Target, an HTH luxR-type domain-containing protein: MALNTSNDFLLSVLEGLVDGILLVSPNGELMFANSAATQLCQKLNPKEHYPIEVWRSCEALIESREWYGDRPLVIESELQIEDHQTYRIRVQWLQLDEPCLLVRLEDQQRSLQSLAVTEAKKFGLTPREAEVWFLKRCNLSRKEIAARLFITIDTVKKHLGNIQSKRQAHQESWC

Starting design, a 65-residue minibinder: SNETQIMIALFRTAIELGFRGLDDEEKRKWKAGFTPSLKELRAEHPKYAADYNDLIALLDRKANQ

Predicted starting complex, target first:
Amino acid sequence: MALNTSNDFLLSVLEGLVDGILLVSPNGELMFANSAATQLCQKLNPKEHYPIEVWRSCEALIESREWYGDRPLVIESELQIEDHQTYRIRVQWLQLDEPCLLVRLEDQQRSLQSLAVTEAKKFGLTPREAEVWFLKRCNLSRKEIAARLFITIDTVKKHLGNIQSKRQAHQESWC
Amino acid sequence: SNETQIMIALFRTAIELGFRGLDDEEKRKWKAGFTPSLKELRAEHPKYAADYNDLIALLDRKANQ
């Protein structure tokens, strides 16, 4: 990109994002990657610019245009790396004079953790309730939550009940 | 130009992704950082003024969520 003061700020913001950002040509050429994307892609496929799962999502979007026309689509898929660590892949067209694909790589666990912290503050959850809520949002069973937090299943059920009461109290604006 | 369109798309992406998990003070600082850059580019690229106005509106929405 041509550099000026506004471009320097944009690059600084893009490099500071937690999510990975890629721009990919319809031919598969990598046009841009921020630091988060580069690090993840090198970890998963050090011989290529990005993993095959990213390209397959790009191909699905390219093929969808042939079948569905110019509808604004976002193709979503998941990439599992390690136990409980997944990334959400989102691909969409940038409608440019020379069209290209915008790829977003979102750390699903960090997104759920960030959302759970926000919800804990919003609903006034205690620290222990916040821990239980995060694990519930990660789709752990009551037994798994109890094992993870070193508490009983009955204690987990009590926390979940308290959380539900606090959520309902917050959602009072039905009228 | 194609370069300007790419910049607009990247600004939109940065605004959409950069506000996640920020508290109200952090959102205000982010808005303060983005706003001058968007206004400067709008003035430099009057052909794309509508696009930059859309970005400023998006920035305002994200800062107030």

The site is a hydrophobic surface where the target's helical Phe9, Leu10, Val13 and Leu14 meet its strand residues Ile21, Leu23 and Leu94. Its more polar margins include Ser6, Asn7, Asp19, Arg104 and the loop around Asp97. Binder helix 1 lies across the target's helix and strands, while binder helix 2 follows the stretch from target Ser6 to Val13. All structures and outcomes here are computed, and none comes from an assay. Each candidate carries one change to the binder and is compared with the reference, the best design up to that point.

The first candidate carries p.Phe11Leu in helix 1, where the phenylalanine rests on target Leu10. Introducing this change keeps predicted affinity about the same, and the starting design remains the reference. The leucine contacts target Phe9 and Leu10, so a branched aliphatic group can apparently stand in for the ring.

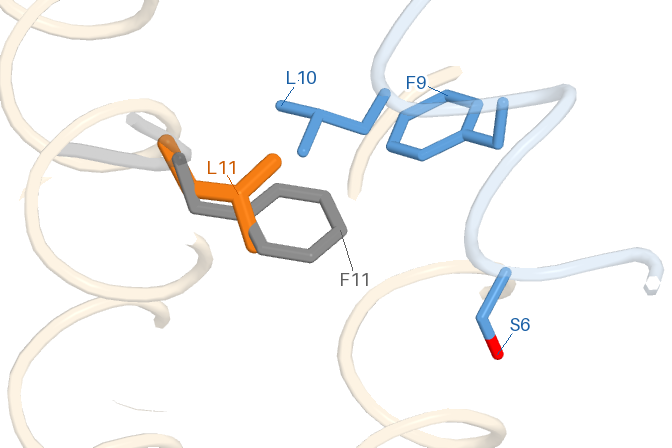
Binder p.Phe11Leu with target Ser6, Phe9 and Leu10; the old side chain is gray, the new one orange and the target residues blue. Each close-up shows one of several predicted models, with close polar atoms joined by dashes; the discussion ignores those that don't recur across predictions.

In helix 2, p.Glu44Tyr replaces a glutamate with no consistent target contact. Relative to the reference, the modelled interaction is neither stronger nor weaker, and the change is dropped. The tyrosine and binder Leu41 reach target Leu3, and binder Ser37 settles against target Ser6, but these peripheral contacts seem to add little.

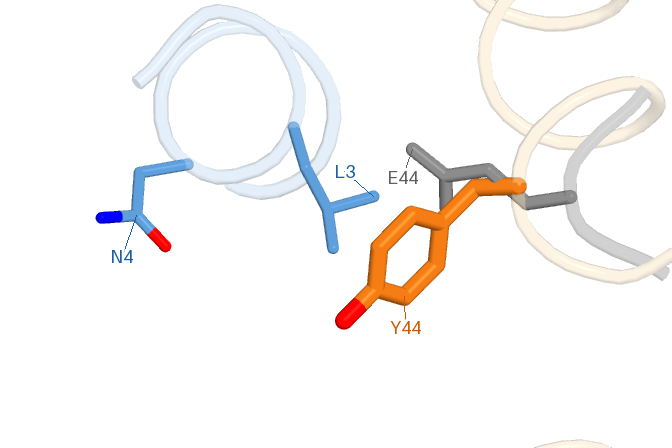
Binder p.Glu44Tyr with target Leu3 and Asn4.

The change p.Ser37Tyr alters a helix 2 serine that only grazes target Ser6 and Phe9. Judged against the reference, this candidate's predicted hold is neither firmer nor looser, so the serine stays. The tyrosine lies against target Phe9, an aromatic pairing that brings no evident benefit.

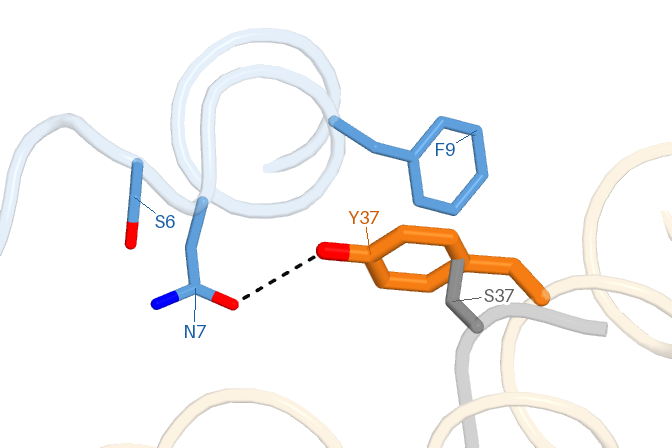
Binder p.Ser37Tyr with target Ser6, Asn7 and Phe9.

The same lightly engaged serine loses its hydroxyl in p.Ser37Ala. With this change, the binder appears in the model to bind just as tightly, and the reference stands. The alanine touches target Ser6 and hydrogen-bonds to it through its own backbone. In this background, side-chain size at position 37 seems to matter little.

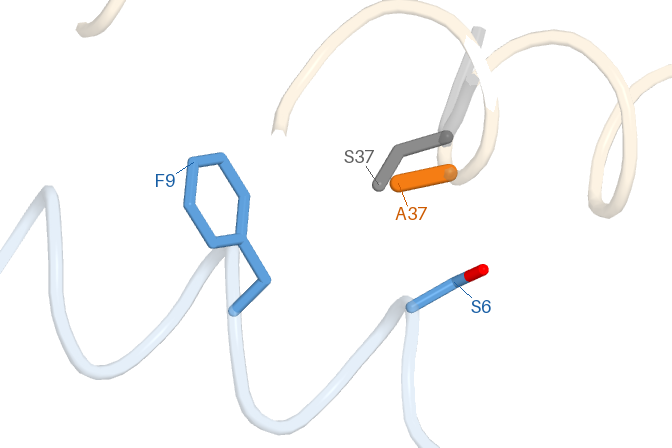
Binder p.Ser37Ala with target Ser6 and Phe9.

One turn along helix 2, p.Leu41Asn replaces a leucine that leans on target Ser6. When it is introduced, predicted binding is greatly improved, and this candidate becomes the reference. The asparagine hydrogen-bonds to target Asn7, while binder Asn2 gains packing against target Glu98 and binder Ala14 against target Val13. An amide probably suits this polar margin better than a hydrocarbon, and may help seat the whole binder.

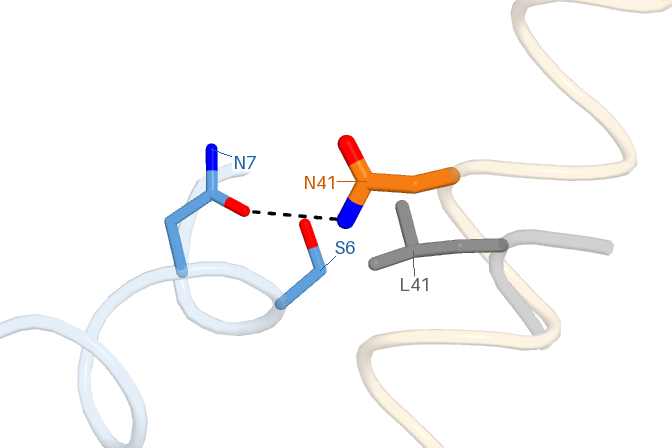
Binder p.Leu41Asn with target Ser6 and Asn7.

Beside that position, p.Glu40Tyr replaces a glutamate that sits against target Ser6. Introducing it leaves computed affinity about level, and it is not retained. The tyrosine meets the same serine, so the larger ring finds no new partner, although binder Asn2 picks up contact with target Leu96.

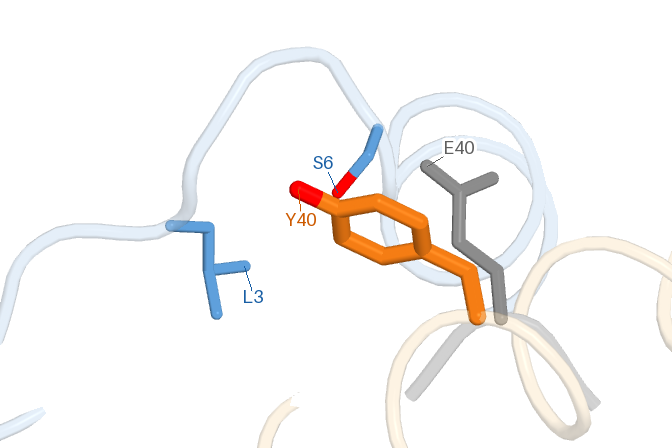
Binder p.Glu40Tyr with target Leu3 and Ser6.

The change p.Phe11Tyr adds a hydroxyl to the ring that contacts target Leu10. The predicted interaction is no stronger or weaker than that of the reference, which is kept. The tyrosine preserves this contact and hydrogen-bonds to target Asn7, but binder Ser37 loses a hydrogen bond to the backbone of target Ser6. The gain and loss may cancel.

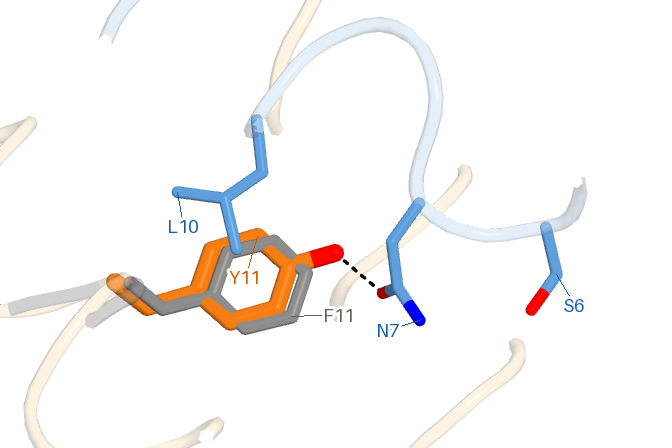
Binder p.Phe11Tyr with target Ser6, Asn7 and Leu10.

In helix 2, p.Phe34Ile replaces a ring that spans target Phe9, Leu10 and Val13. Judged against the reference, the modelled hold is looser, and the phenylalanine stays. The isoleucine still meets target Phe9 and Leu10 but misses Val13, and binder Glu40 parts from target Ser6. The smaller side chain probably cannot cover this face of the target helix.

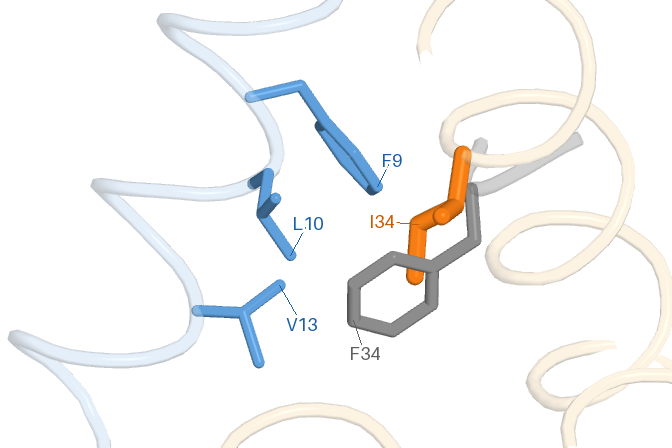
Binder p.Phe34Ile with target Phe9, Leu10 and Val13.

In helix 1, p.Met7Thr shortens a side chain that lies on target Leu10. With this change, the binder is predicted to bind more tightly, and the candidate becomes the reference. The threonine only brushes target Ala2, Asn7 and Leu10, so its contacts do not explain the gain. A compact residue may simply be easier to accommodate near the target's N terminus.

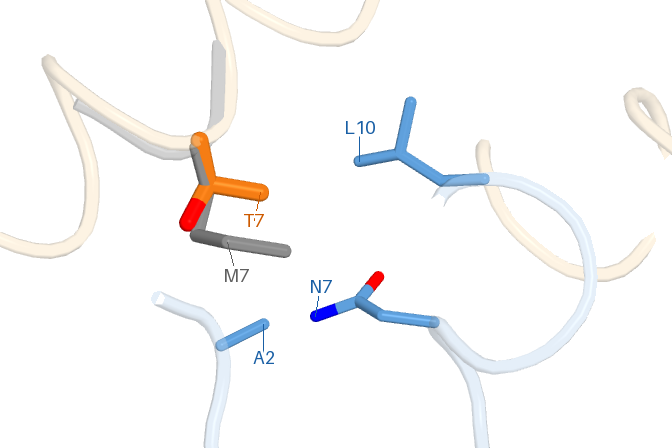
Binder p.Met7Thr with target Ala2, Asn7 and Leu10.

The change p.Asn2Gln lengthens a helix 1 residue that contacts target Leu96 and Glu98 and hydrogen-bonds to the backbone of target Asp97 and Glu98. Computed binding is left essentially unchanged, and the asparagine is kept. The glutamine preserves all of these except the bond to target Asp97, while binder Ile6 loses contact with target Leu96. Either amide seems adequate for this loop.

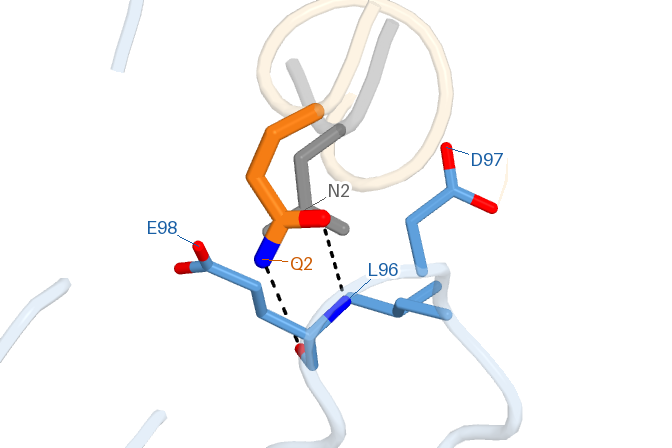
Binder p.Asn2Gln with target Leu96, Asp97 and Glu98.

With p.Phe11Met, a flexible thioether takes the place of the ring on target Leu10. Introducing it sharply lowers predicted affinity, and it is discarded. The methionine still meets target Leu10, and binder Leu10 gains target Leu3, but binder Ser37 loses its hydrogen bond to target Ser6 and binder Glu40 its packing there. Since leucine and tyrosine are tolerated in earlier backgrounds, the position may need the more defined shape of a branched or aromatic group.

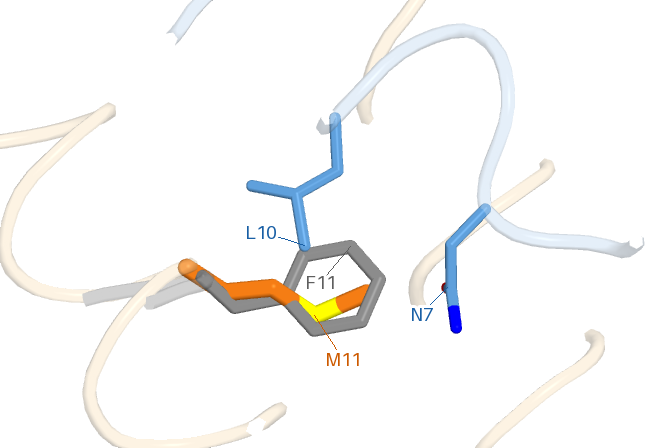
Binder p.Phe11Met with target Asn7 and Leu10.

Further along helix 1, p.Leu17Phe enlarges a residue that touches target Leu17 and Arg104. Relative to the reference, the modelled interaction is neither stronger nor weaker, so the leucine remains. The ring contacts only target Arg104. Binder Arg20 loses its salt bridge to target Asp19 but also moves away from the positive charge of target Arg104, effects that may offset each other.

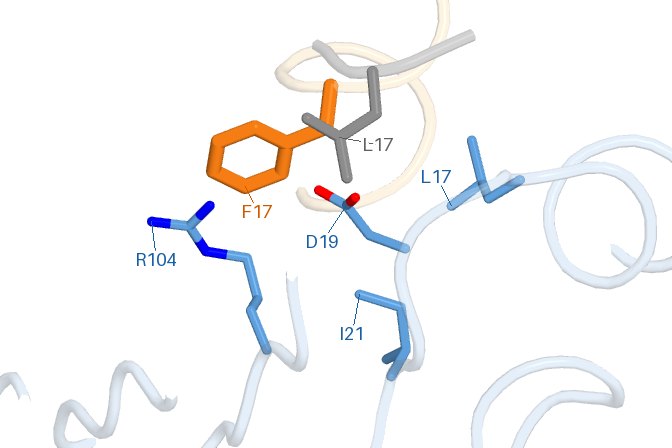
Binder p.Leu17Phe with target Leu17, Asp19, Ile21 and Arg104.

In the loop after helix 1, p.Arg20Glu reverses the charge of the residue that pairs with target Asp19 and lies near target Arg104. This candidate's predicted hold is neither firmer nor looser, and it is set aside. The glutamate makes only glancing contact with target Arg104. With opposite charges close together on the target, neither sign seems to have a clear advantage.

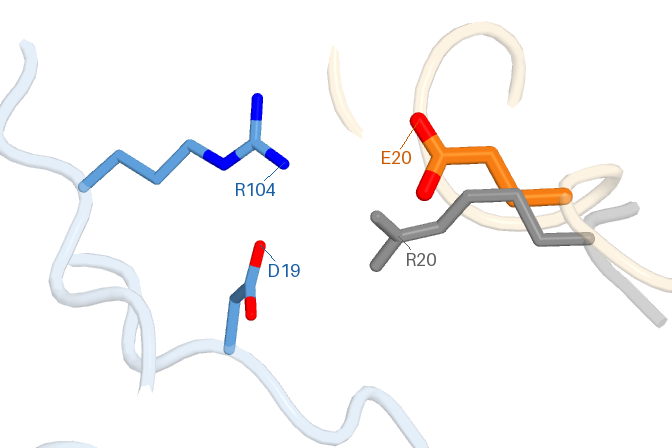
Binder p.Arg20Glu with target Asp19 and Arg104.

The change p.Leu10Ile swaps one isomer for another in helix 1, where the leucine contacts target Met1, Leu10, Leu14 and Phe32. When it is introduced, predicted binding is greatly weakened, and the reference stands. The isoleucine trades target Met1 for Leu23 and keeps the others, while binder Ala14 loses target Val13. Branching next to the backbone may disturb how the helix sits, although the similar contacts hardly account for so large a loss.

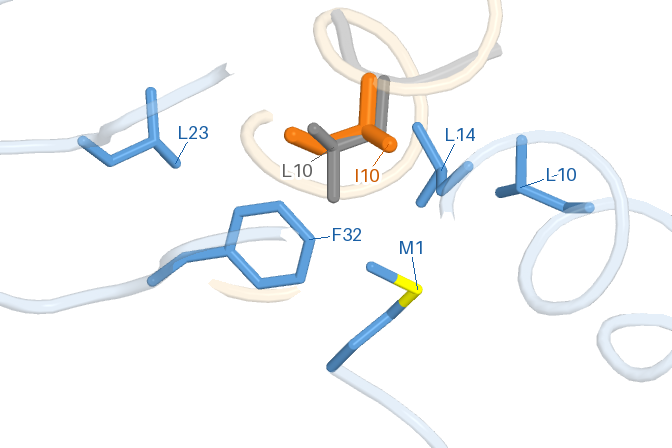
Binder p.Leu10Ile with target Met1, Leu10, Leu14, Leu23 and Phe32.

In helix 2, p.Ser37Phe replaces a serine that now hydrogen-bonds to the backbone of target Ser6. The change lowers computed affinity and is not adopted. The ring contacts target Thr5, Ser6 and Phe9, and binder Asn41 gains a hydrogen bond to target Ser6, but binder Ala14 and Glu40 lose target Leu14 and Ser6, respectively. Tyrosine and alanine are neutral in the starting design, where the serine lacks its hydrogen bond, so the cost here may come from disrupting that bond and the fit around it.

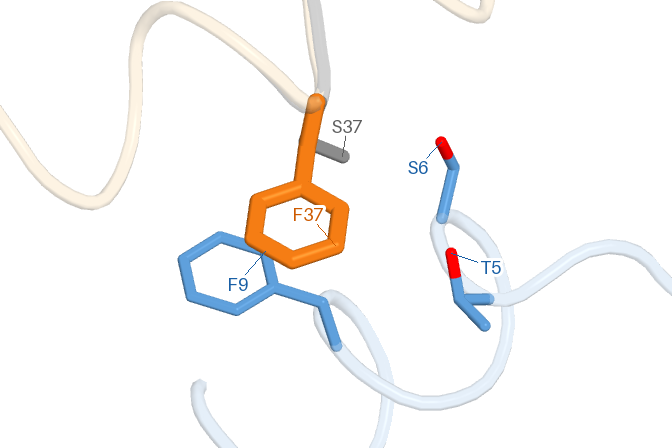
Binder p.Ser37Phe with target Thr5, Ser6 and Phe9, with the old binder superimposed on the new pose.

Earlier in helix 2, p.Trp30Leu replaces an indole that rests on target Val13. The predicted interaction is stronger than that of the reference, and this candidate takes its place. The leucine contacts target Phe9 instead, while binder Ala14 and Phe34 still cover target Val13. The smaller hydrophobic group probably fits more easily along the target helix.

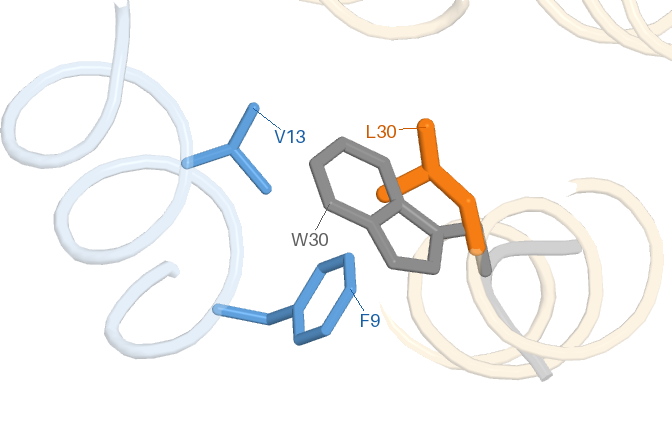
Binder p.Trp30Leu with target Phe9 and Val13.

The change p.Asn2Gln recurs in this background, where the asparagine touches target Glu98 and hydrogen-bonds to its backbone. Judged against the reference, the modelled hold is about as firm, and the change is not carried forward. The glutamine keeps both interactions and adds target Leu96, again suggesting that the length of the amide side chain matters little.

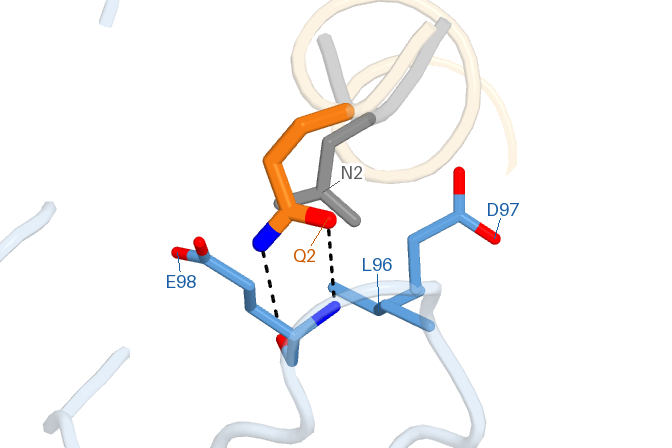
Binder p.Asn2Gln beside target Leu96, Asp97 and Glu98.

Near the start of helix 1, p.Glu3Trp replaces a glutamate that scarcely reaches target Ala2. With this change, the binder is expected to bind just as tightly, and the glutamate stays. The tryptophan likewise only skims target Ala2, and binder Ile6 loses contact with target Leu96. The indole apparently finds little surface to bury itself against.

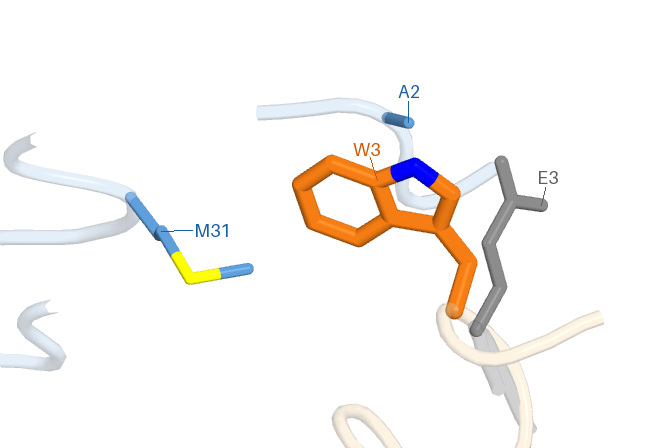
Binder p.Glu3Trp with target Ala2 and Met31.

The best design overall combines p.Leu41Asn, p.Met7Thr and p.Trp30Leu. It ranks far above the starting design in predicted binding, and its interface is modelled with confidence.

Final design: SNETQITIALFRTAIELGFRGLDDEEKRKLKAGFTPSLKENRAEHPKYAADYNDLIALLDRKANQ

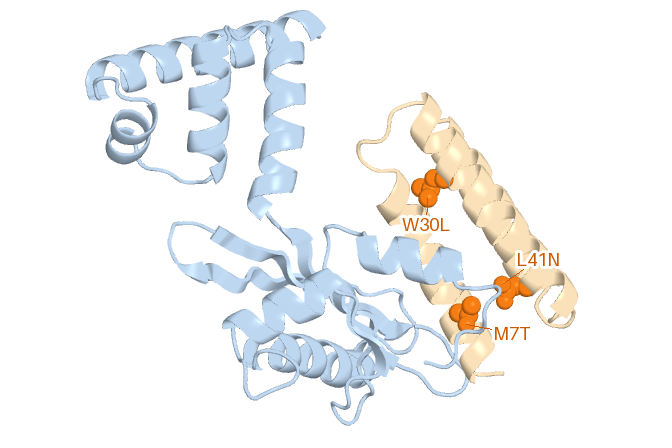
The final complex, with the target pale blue, the binder pale orange and the side chains that differ from the starting design as orange spheres.

The predictions favor a binder with a closely shaped hydrophobic center. Binder Leu10 sits among target Met1, Leu14, Leu23 and Phe32, where even isoleucine is a poor substitute. Binder Phe34 covers target Phe9 and Val13 and appears to need the reach of its ring. Binder position 11, against target Leu10, accepts phenylalanine, tyrosine or leucine in the backgrounds tested, but not methionine. Binder Ile6, Ala9, Thr13 and Ala14 extend this surface, although none is varied here. On its flanks the predictions prefer smaller side chains, with threonine over methionine at binder position 7 and leucine over tryptophan at position 30.

At the polar margin formed by target Ser6 and Asn7, the predictions favor short hydrogen-bonding residues, above all binder Asn41, together with binder Ser37. Once that serine is bonded to the target backbone, a bulky ring in its place is best avoided. Binder Asn2 and Gln5 engage the backbone of target Glu98 and Asp97, and either amide serves at position 2. Reversing the charge at binder position 20 brings no predicted gain, nor does adding aromatic bulk at positions 3, 17, 40 or 44. Against this target, predicted binding seems to depend more on matching shape and polarity than on adding contacts.